# An antibody Fv against the S1 motif domain of Rickettsia typhi ribosomal protein bS1

The binder covered a patch of strands and neighboring loops on the S1 motif domain of small ribosomal subunit protein bS1 from Rickettsia typhi. The strands presented hydrophobic side chains, and the loops carried several basic ones.

Target: GEFVDGTIFGRVKGGFTVDLSGVVAFLPGSQVDVRPIKDPTSIMNIKQPFKILSMDKKLGNIVVSRR

Starting Fv: VH: QVQLVQSGAEVKKPGASVKVSCKAFGYIDDFDLVHWVRQAPGQGLEWVGWIQPELGFKNYAQKFQGRVTMTRDTSISTAYMELSRLRSDDTAVYYCARIPTWYDEDDADGYWGQGTMVTVSS VL: DIQMTQSPSSVSASVGDRVTIACRASQSISSDLNWYQQRPGKAPQLLIYAASSLQSGVPSRFSGSGSGTDFTLTINSLQPEDFATYYCQQYSDVRLTFGGGTKLEIK

A model of the two together, with the target as the first chain:
Amino acid sequence: GEFVDGTIFGRVKGGFTVDLSGVVAFLPGSQVDVRPIKDPTSIMNIKQPFKILSMDKKLGNIVVSRR
Amino acid sequence: QVQLVQSGAEVKKPGASVKVSCKAFGYIDDFDLVHWVRQAPGQGLEWVGWIQPELGFKNYAQKFQGRVTMTRDTSISTAYMELSRLRSDDTAVYYCARIPTWYDEDDADGYWGQGTMVTVSS
Amino acid sequence: DIQMTQSPSSVSASVGDRVTIACRASQSISSDLNWYQQRPGKAPQLLIYAASSLQSGVPSRFSGSGSGTDFTLTINSLQPEDFATYYCQQYSDVRLTFGGGTKLEIK
Repeated sequence: GEFVDGTIFGRVKGGFTVDLSGVVAFLPGSQVDVRPIKDPTSIMNIKQPFKILSMDKKLGNIVVSRR
Repeated sequence: QVQLVQSGAEVKKPGASVKVSCKAFGYIDDFDLVHWVRQAPGQGLEWVGWIQPELGFKNYAQKFQGRVTMTRDTSISTAYMELSRLRSDDTAVYYCARIPTWYDEDDADGYWGQGTMVTVSS
Repeated sequence: DIQMTQSPSSVSASVGDRVTIACRASQSISSDLNWYQQRPGKAPQLLIYAASSLQSGVPSRFSGSGSGTDFTLTINSLQPEDFATYYCQQYSDVRLTFGGGTKLEIK
């Protein structure tokens, strides 16, 4: 449930990749907004807060939410 | 058309592990998150977890943390679910599925594999 | 985790009847709800996504409504092929949950 600043930098199947100060996290598409977005570029390359939903630093498996 | 084809039925003893495969046919790059859902005989549907096949991100139901491992081999369009330390109450049909997330305005595609029966008995 | 409560657990109805199935979430899930049909011995099939959007190829006699915590699946003129078990499923959380199911039986 922690919030951290990050930047969406890539679009992948099922969602987006997020840079959390050099660590890559996954933002599932369902966690972008309560409603579908029409233009994904509007939220890319912008420093913004994300909620950490799960973290396993050993495996590099970080999942975040933007909602 | 996307089709999900799962490996065949398994009979296991308590304490063993099982690994179920789910191969995607059709447009390989349309592969969204792969969800795993199980259904014990006469029971409802229970979500196990998902894996993002492209990069390997995953999330598991709390009940299965520490016992389930989801992996993939993108070269053959196949996702895997391995469940360890099996108990009799793990007896179920295990499905892989594409479950809509609706994060853009594309039509939702909901495809399920045919299911894999895993029987755990002494 | 978000609890999904379906009611009724079973219903008997006749061809041509209108049937309504309810699904309640333990917290708001906005409109992040799917409805599935499962025939005996078959995998579930998606009927409704985003609470009210009809999946391609699904007959218009199926409809979904609701938002927040209370959702409804309605079948307006039952056909013989509609006798199956129906499940709701939320995707608001990254950990998905299903309702307990509603078995629709021929009267």

All structures and binding outcomes here were predicted by computer, and none came from an experiment. Antibody residues are marked HC (heavy chain) or LC (light chain), while unmarked residues belong to the target. Numbering is sequential along each chain.

## The heavy-chain loops around Phe26

The first variant combined HC Q52N, E54D and K58I. HC Gln52 and Glu54 had hydrogen-bonded to the Lys13 backbone while resting on Phe26 and Val12, respectively, and the HC Lys58 backbone had bonded to Asn61. The modelled interface deteriorated. HC Ile58 kept its bond, but both shortened side chains lost theirs, suggesting insufficient reach.

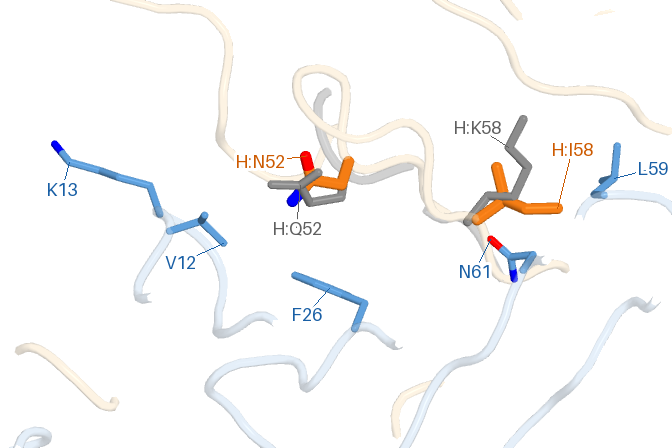
HC Q52N and K58I, with old side chains gray, new ones orange, and target residues including Lys13, Phe26 and Asn61 blue. These views use one predicted model apiece and draw its polar contacts as dashes; a bond that most other predictions lack is treated as absent in the text.

HC T101L and Y103D replaced a threonine touching Ser30 and a tyrosine that lay against Phe16 and Gly29 and paired backbones with Ile37. Together they were expected to hurt. Neither replacement held a lasting contact, and HC Trp102 apparently could not compensate by taking over Phe16 and Gly29.

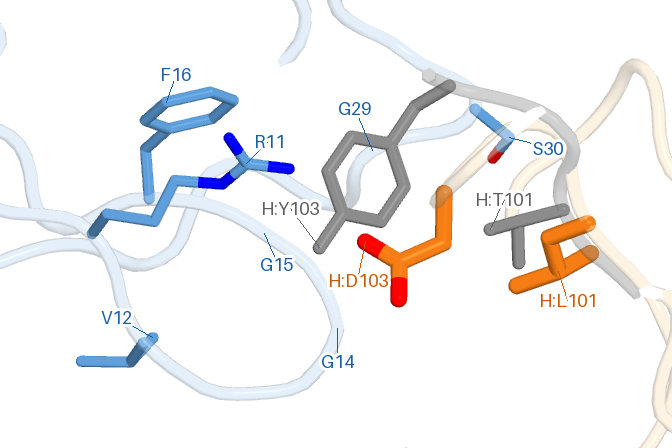
HC T101L and Y103D with Phe16, Gly29 and Ser30.

Next, HC Q52F and K58T revisited the residues bonded to Lys13 and Asn61. This was computed to be strongly unfavorable, and no reliable complex emerged. Phenylalanine cannot make glutamine's side-chain hydrogen bond and may have crowded Phe26.

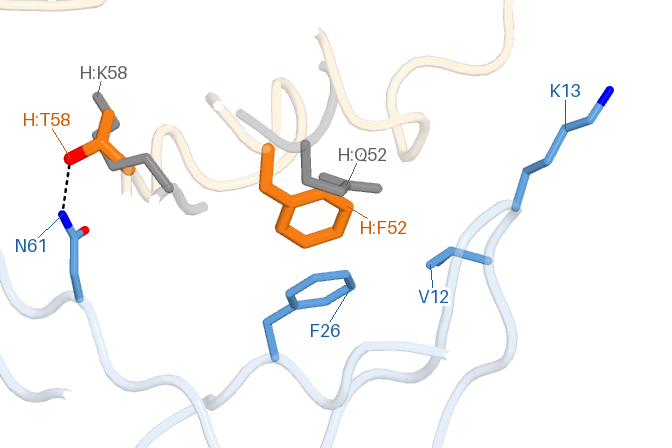
HC Q52F and K58T with Lys13, Phe26 and Asn61.

HC F57M exchanged the ring lying on Ala25, Phe26 and Asn61, while HC K58S changed its Asn61-bonded neighbor. The variant was expected to be a weaker binder. Methionine kept those contacts and added Val24, and serine gained a bond to Asn61. However, HC Glu54 lost its Lys13 bond and HC Thr101 left Ser30, which perhaps outweighed the gains.

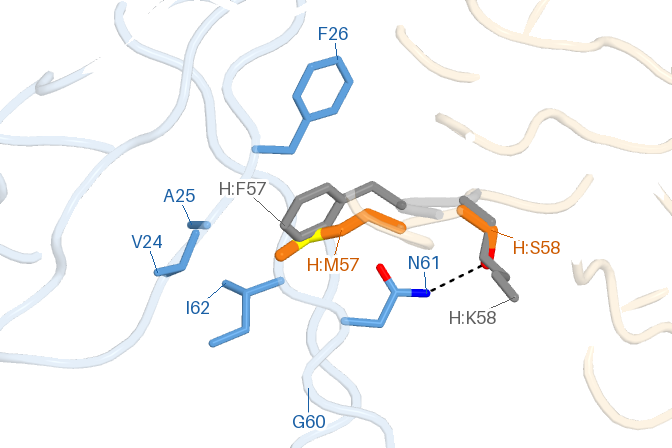
HC F57M and K58S with Val24, Ala25, Phe26 and Asn61.

## The light-chain edge and the heavy-chain center

HC L33F and K58R came with LC S92G, altering a leucine on Phe26, the lysine at Asn61, and a serine whose backbone bonded to Gln31 and Arg67. The modelled interface deteriorated sharply, leaving the Fv's placement uncertain. Crowding at Phe26 or a looser light-chain loop could have contributed.

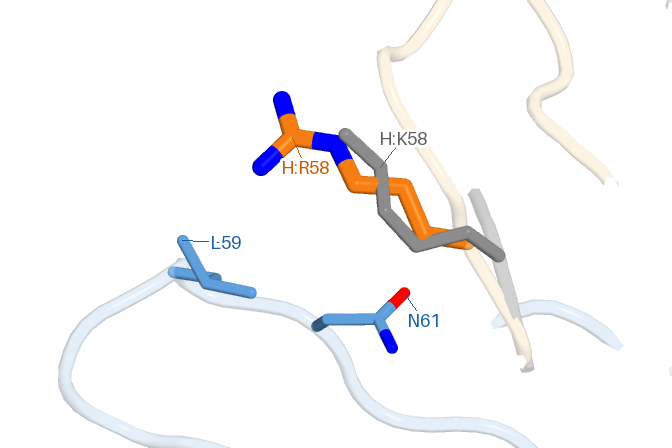
HC K58R with Leu59 and Asn61.

HC Y103D returned alongside LC S92L, changing the ring on Phe16 and Gly29 and the serine at Gln31 and Arg67. The pair was computed to be unfavorable. The aspartate only grazed Pro36, and the leucine traded the Arg67 hydrogen bond for packing. Either loss might have mattered.

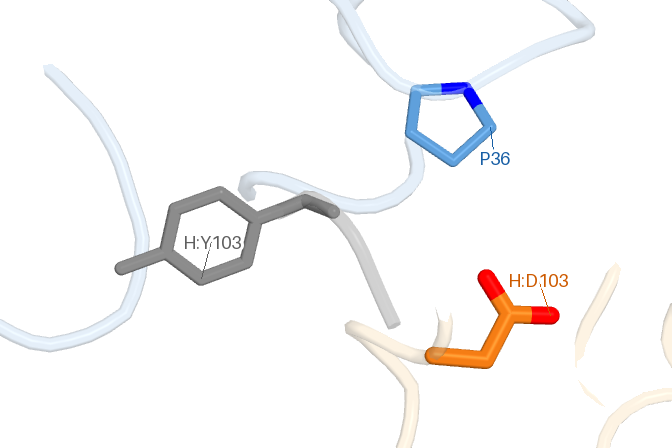
HC Y103D with Pro36, the old binder overlaid on the new pose.

HC W50K and LC S30R replaced a tryptophan on Phe26 and Val63 and a serine skimming Val34 and Arg67. They were expected to hurt badly, and the complex could not be modelled with confidence. Putting a charge against hydrophobic side chains was a plausible cause.

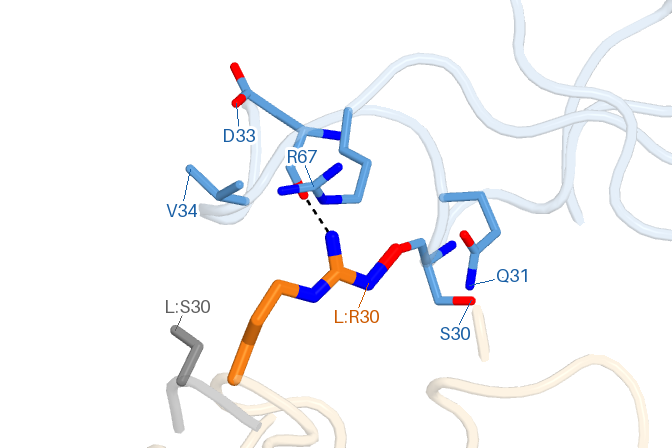
LC S30R with Gln31, Val34 and Arg67.

HC E54V and LC S92T changed the glutamate at Val12 and Lys13 and the serine at Gln31 and Arg67. A much weaker binder was predicted. Threonine preserved both backbone bonds, but valine disengaged and HC Thr101 lost Ser30, pointing tentatively to the heavy-chain mutation.

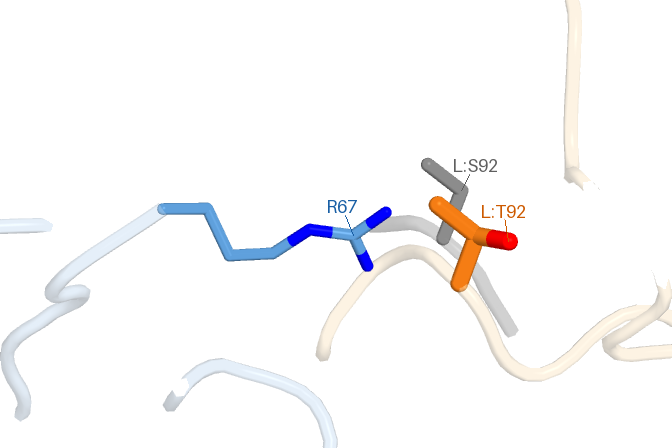
LC S92T with Arg67.

HC Q52N, at the Lys13 and Phe26 contact, was then paired with LC S92A, at the Gln31 and Arg67 contact. The modelled interface deteriorated. Both replacements kept their interactions, and only the packing of HC Glu54 against Val12 disappeared, so the contacts explained little.

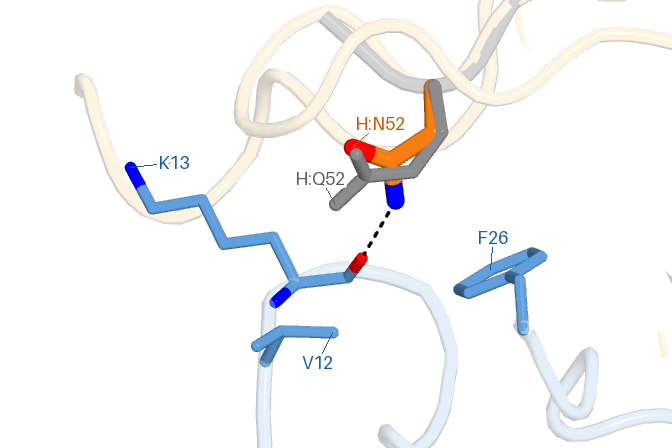
HC Q52N with Val12, Lys13 and Phe26.

HC W50F, Q52P and Y103T altered two residues on Phe26 and the tyrosine on Phe16 and Gly29. The combination was computed to be highly unfavorable and gave no trustworthy binding geometry. Smaller side chains may have covered too little surface, and proline may have distorted the loop.

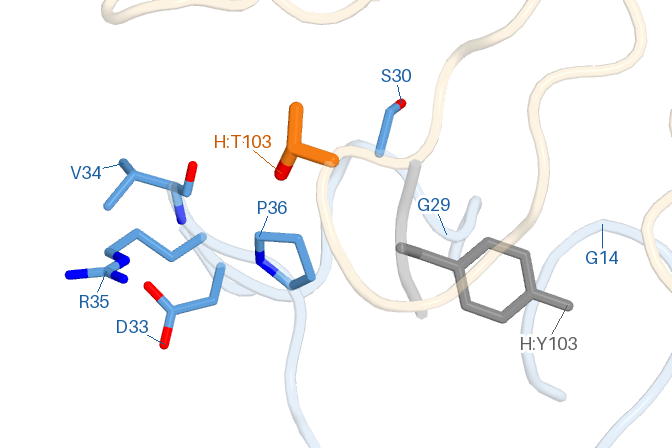
HC Y103T with Gly29, Ser30 and Pro36, the variant overlaid on the earlier design's pose.

## The Gly29 loop and the Asn61 strand

Still working from the starting Fv, the next variant carried HC N59V, HC T101Y and LC S30T. HC Asn59 had brushed Ser54, HC Thr101 had rested on Ser30, and LC Ser30 had skimmed Val34 and Arg67. The modelled interface improved, making this the best design so far.

HC Val59 met Val63, and LC Thr30 settled against Val34. HC Tyr101 spread over Gly14, Gly29 and Ser30 and hydrogen-bonded to the Gly14 backbone. Glycines leave backbone exposed for a flat ring to cover, which probably suited tyrosine, although any of the three mutations could have contributed. All were carried forward.

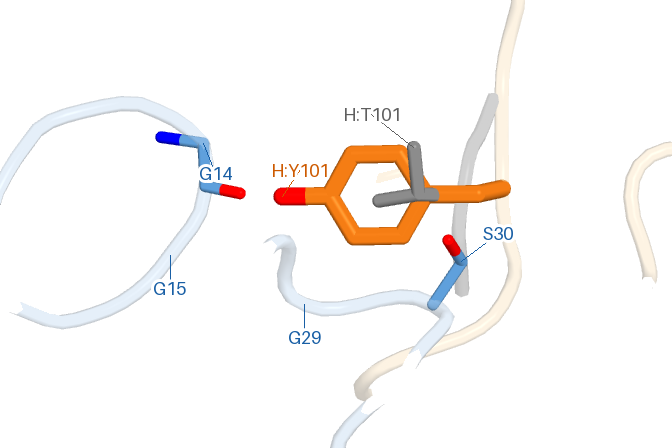
HC T101Y with Gly14, Gly29 and Ser30.

On that background, HC G56F and K58D replaced a glycine just reaching Asn61 and the lysine bonded to it. The mutations were expected to hurt considerably. Phenylalanine found no stable partner. Aspartate bonded to Asn61 but sat near the target's Asp56, suggesting charge repulsion.

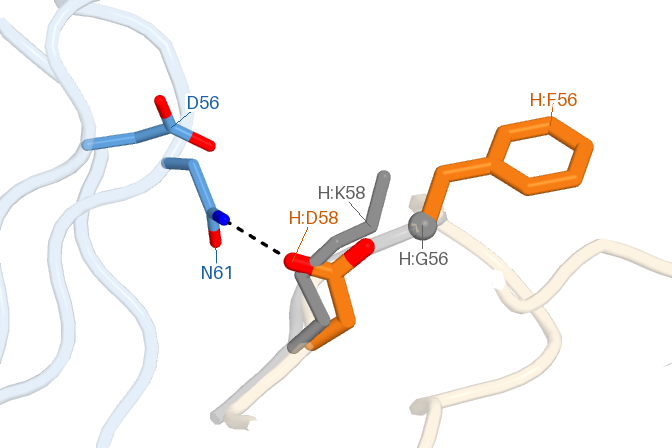
HC G56F and K58D with the target's Asp56 and Asn61.

HC Y101V and LC D93L changed the ring spanning Gly14, Gly29 and Ser30 and an aspartate grazing Gln31. The result was expected to bind more weakly than the best design so far. Leucine remained peripheral, while valine reached only Serine's position, Ser30, so lost coverage was the likelier cause.

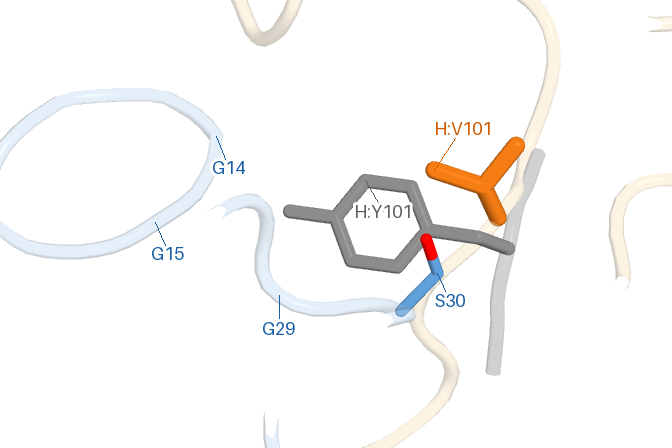
HC Y101V with Gly14, Gly29 and Ser30.

HC Y101F removed the hydroxyl from that same ring, and HC W50P replaced the tryptophan on Phe26, Pro28 and Val63. Here the modelled interface deteriorated greatly. Phenylalanine kept the packing without the Gly14 bond, whereas proline made no persistent contact. Losing the tryptophan probably mattered more.

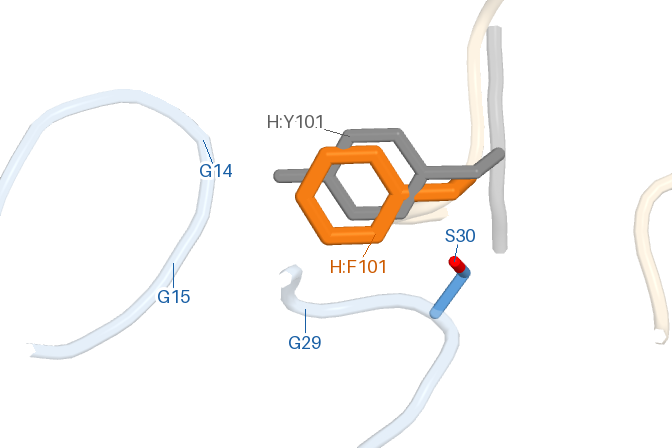
HC Y101F with Gly14, Gly29 and Ser30.

## The rims at Lys13 and Leu53

HC F31I and LC R95K changed two marginal residues, the first near Lys13 and the second near Leu53 and Ser54. They were computed to be favorable, and both joined the best design so far. Isoleucine stayed marginal, and lysine had no steady partner. Elsewhere, HC Asp104 gained a salt bridge to Lys38 and HC Glu54 leaned on Lys13, while HC Tyr101 lost its Gly14 bond. The benefit seemed indirect, since the mutated residues' own contacts did not explain it.

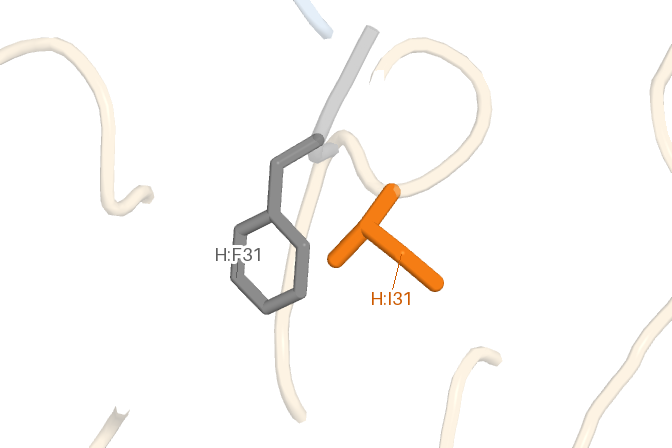
HC F31I, with no target residue near enough to draw.

HC D29T and LC V94L replaced an aspartate that by then formed a salt bridge with Lys13 and a valine on Leu53. This pair was expected to hurt. Leucine added Gln31 and Val63 contacts, but the salt bridge vanished and HC Asp32 also left Lys13. Extra packing apparently did not repay those losses.

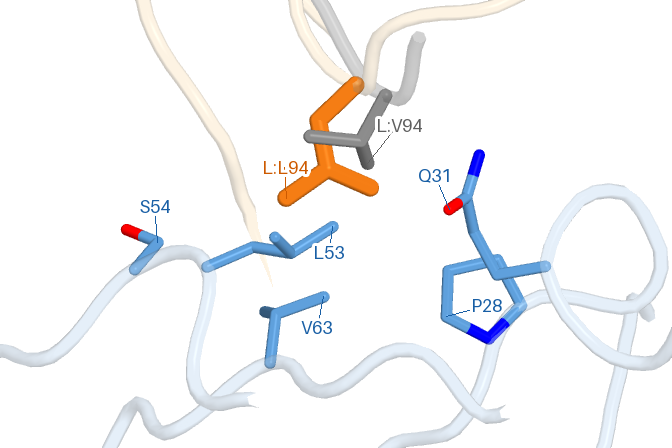
LC V94L with Gln31, Leu53 and Val63.

## The interface as a whole

The best design overall carried HC F31I, N59V and T101Y with LC S30T and R95K. It was expected to be a stronger binder than the starting Fv, with moderate confidence in its modelled interface.

Final Fv: VH: QVQLVQSGAEVKKPGASVKVSCKAFGYIDDIDLVHWVRQAPGQGLEWVGWIQPELGFKVYAQKFQGRVTMTRDTSISTAYMELSRLRSDDTAVYYCARIPYWYDEDDADGYWGQGTMVTVSS VL: DIQMTQSPSSVSASVGDRVTIACRASQSITSDLNWYQQRPGKAPQLLIYAASSLQSGVPSRFSGSGSGTDFTLTINSLQPEDFATYYCQQYSDVKLTFGGGTKLEIK

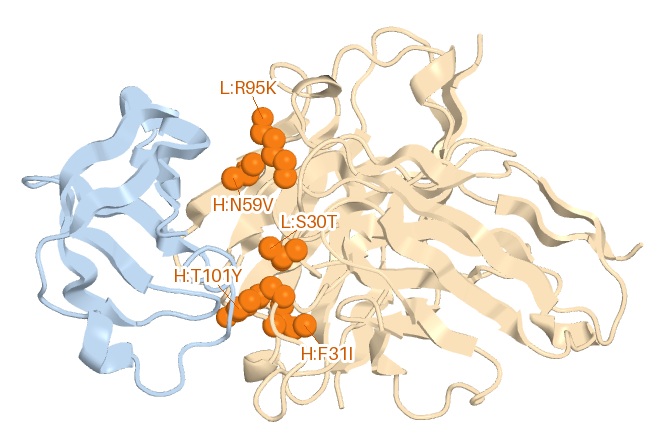
The final complex, with the target pale blue, the binder pale orange, and side chains differing from the start as orange spheres.

The predictions favored a hydrophobic center, with HC Leu33, Trp50 and Phe57 around Phe26 and HC Val59 against Val63. At the Lys13 loop they favored polar side chains long enough to reach the backbone, HC Gln52 and Glu54. Aromatic HC Tyr101 and Trp102 covered Gly29 and Ser30. Around the rim, acidic residues met basic ones: HC Asp29 with Lys13, HC Asp104 with Lys38, and LC Asp32 with Arg67. HC Lys58 and LC Ser92 contributed backbone hydrogen bonds, and no variant replacing either was predicted to help.

Because mutations always came in groups, these single-position preferences remained inferences. Within that limit, the predictions argued against replacing HC Trp50, shortening the side chains that held the Lys13 loop, shrinking the rings near Gly29, or placing a negative charge beside the target's Asp56.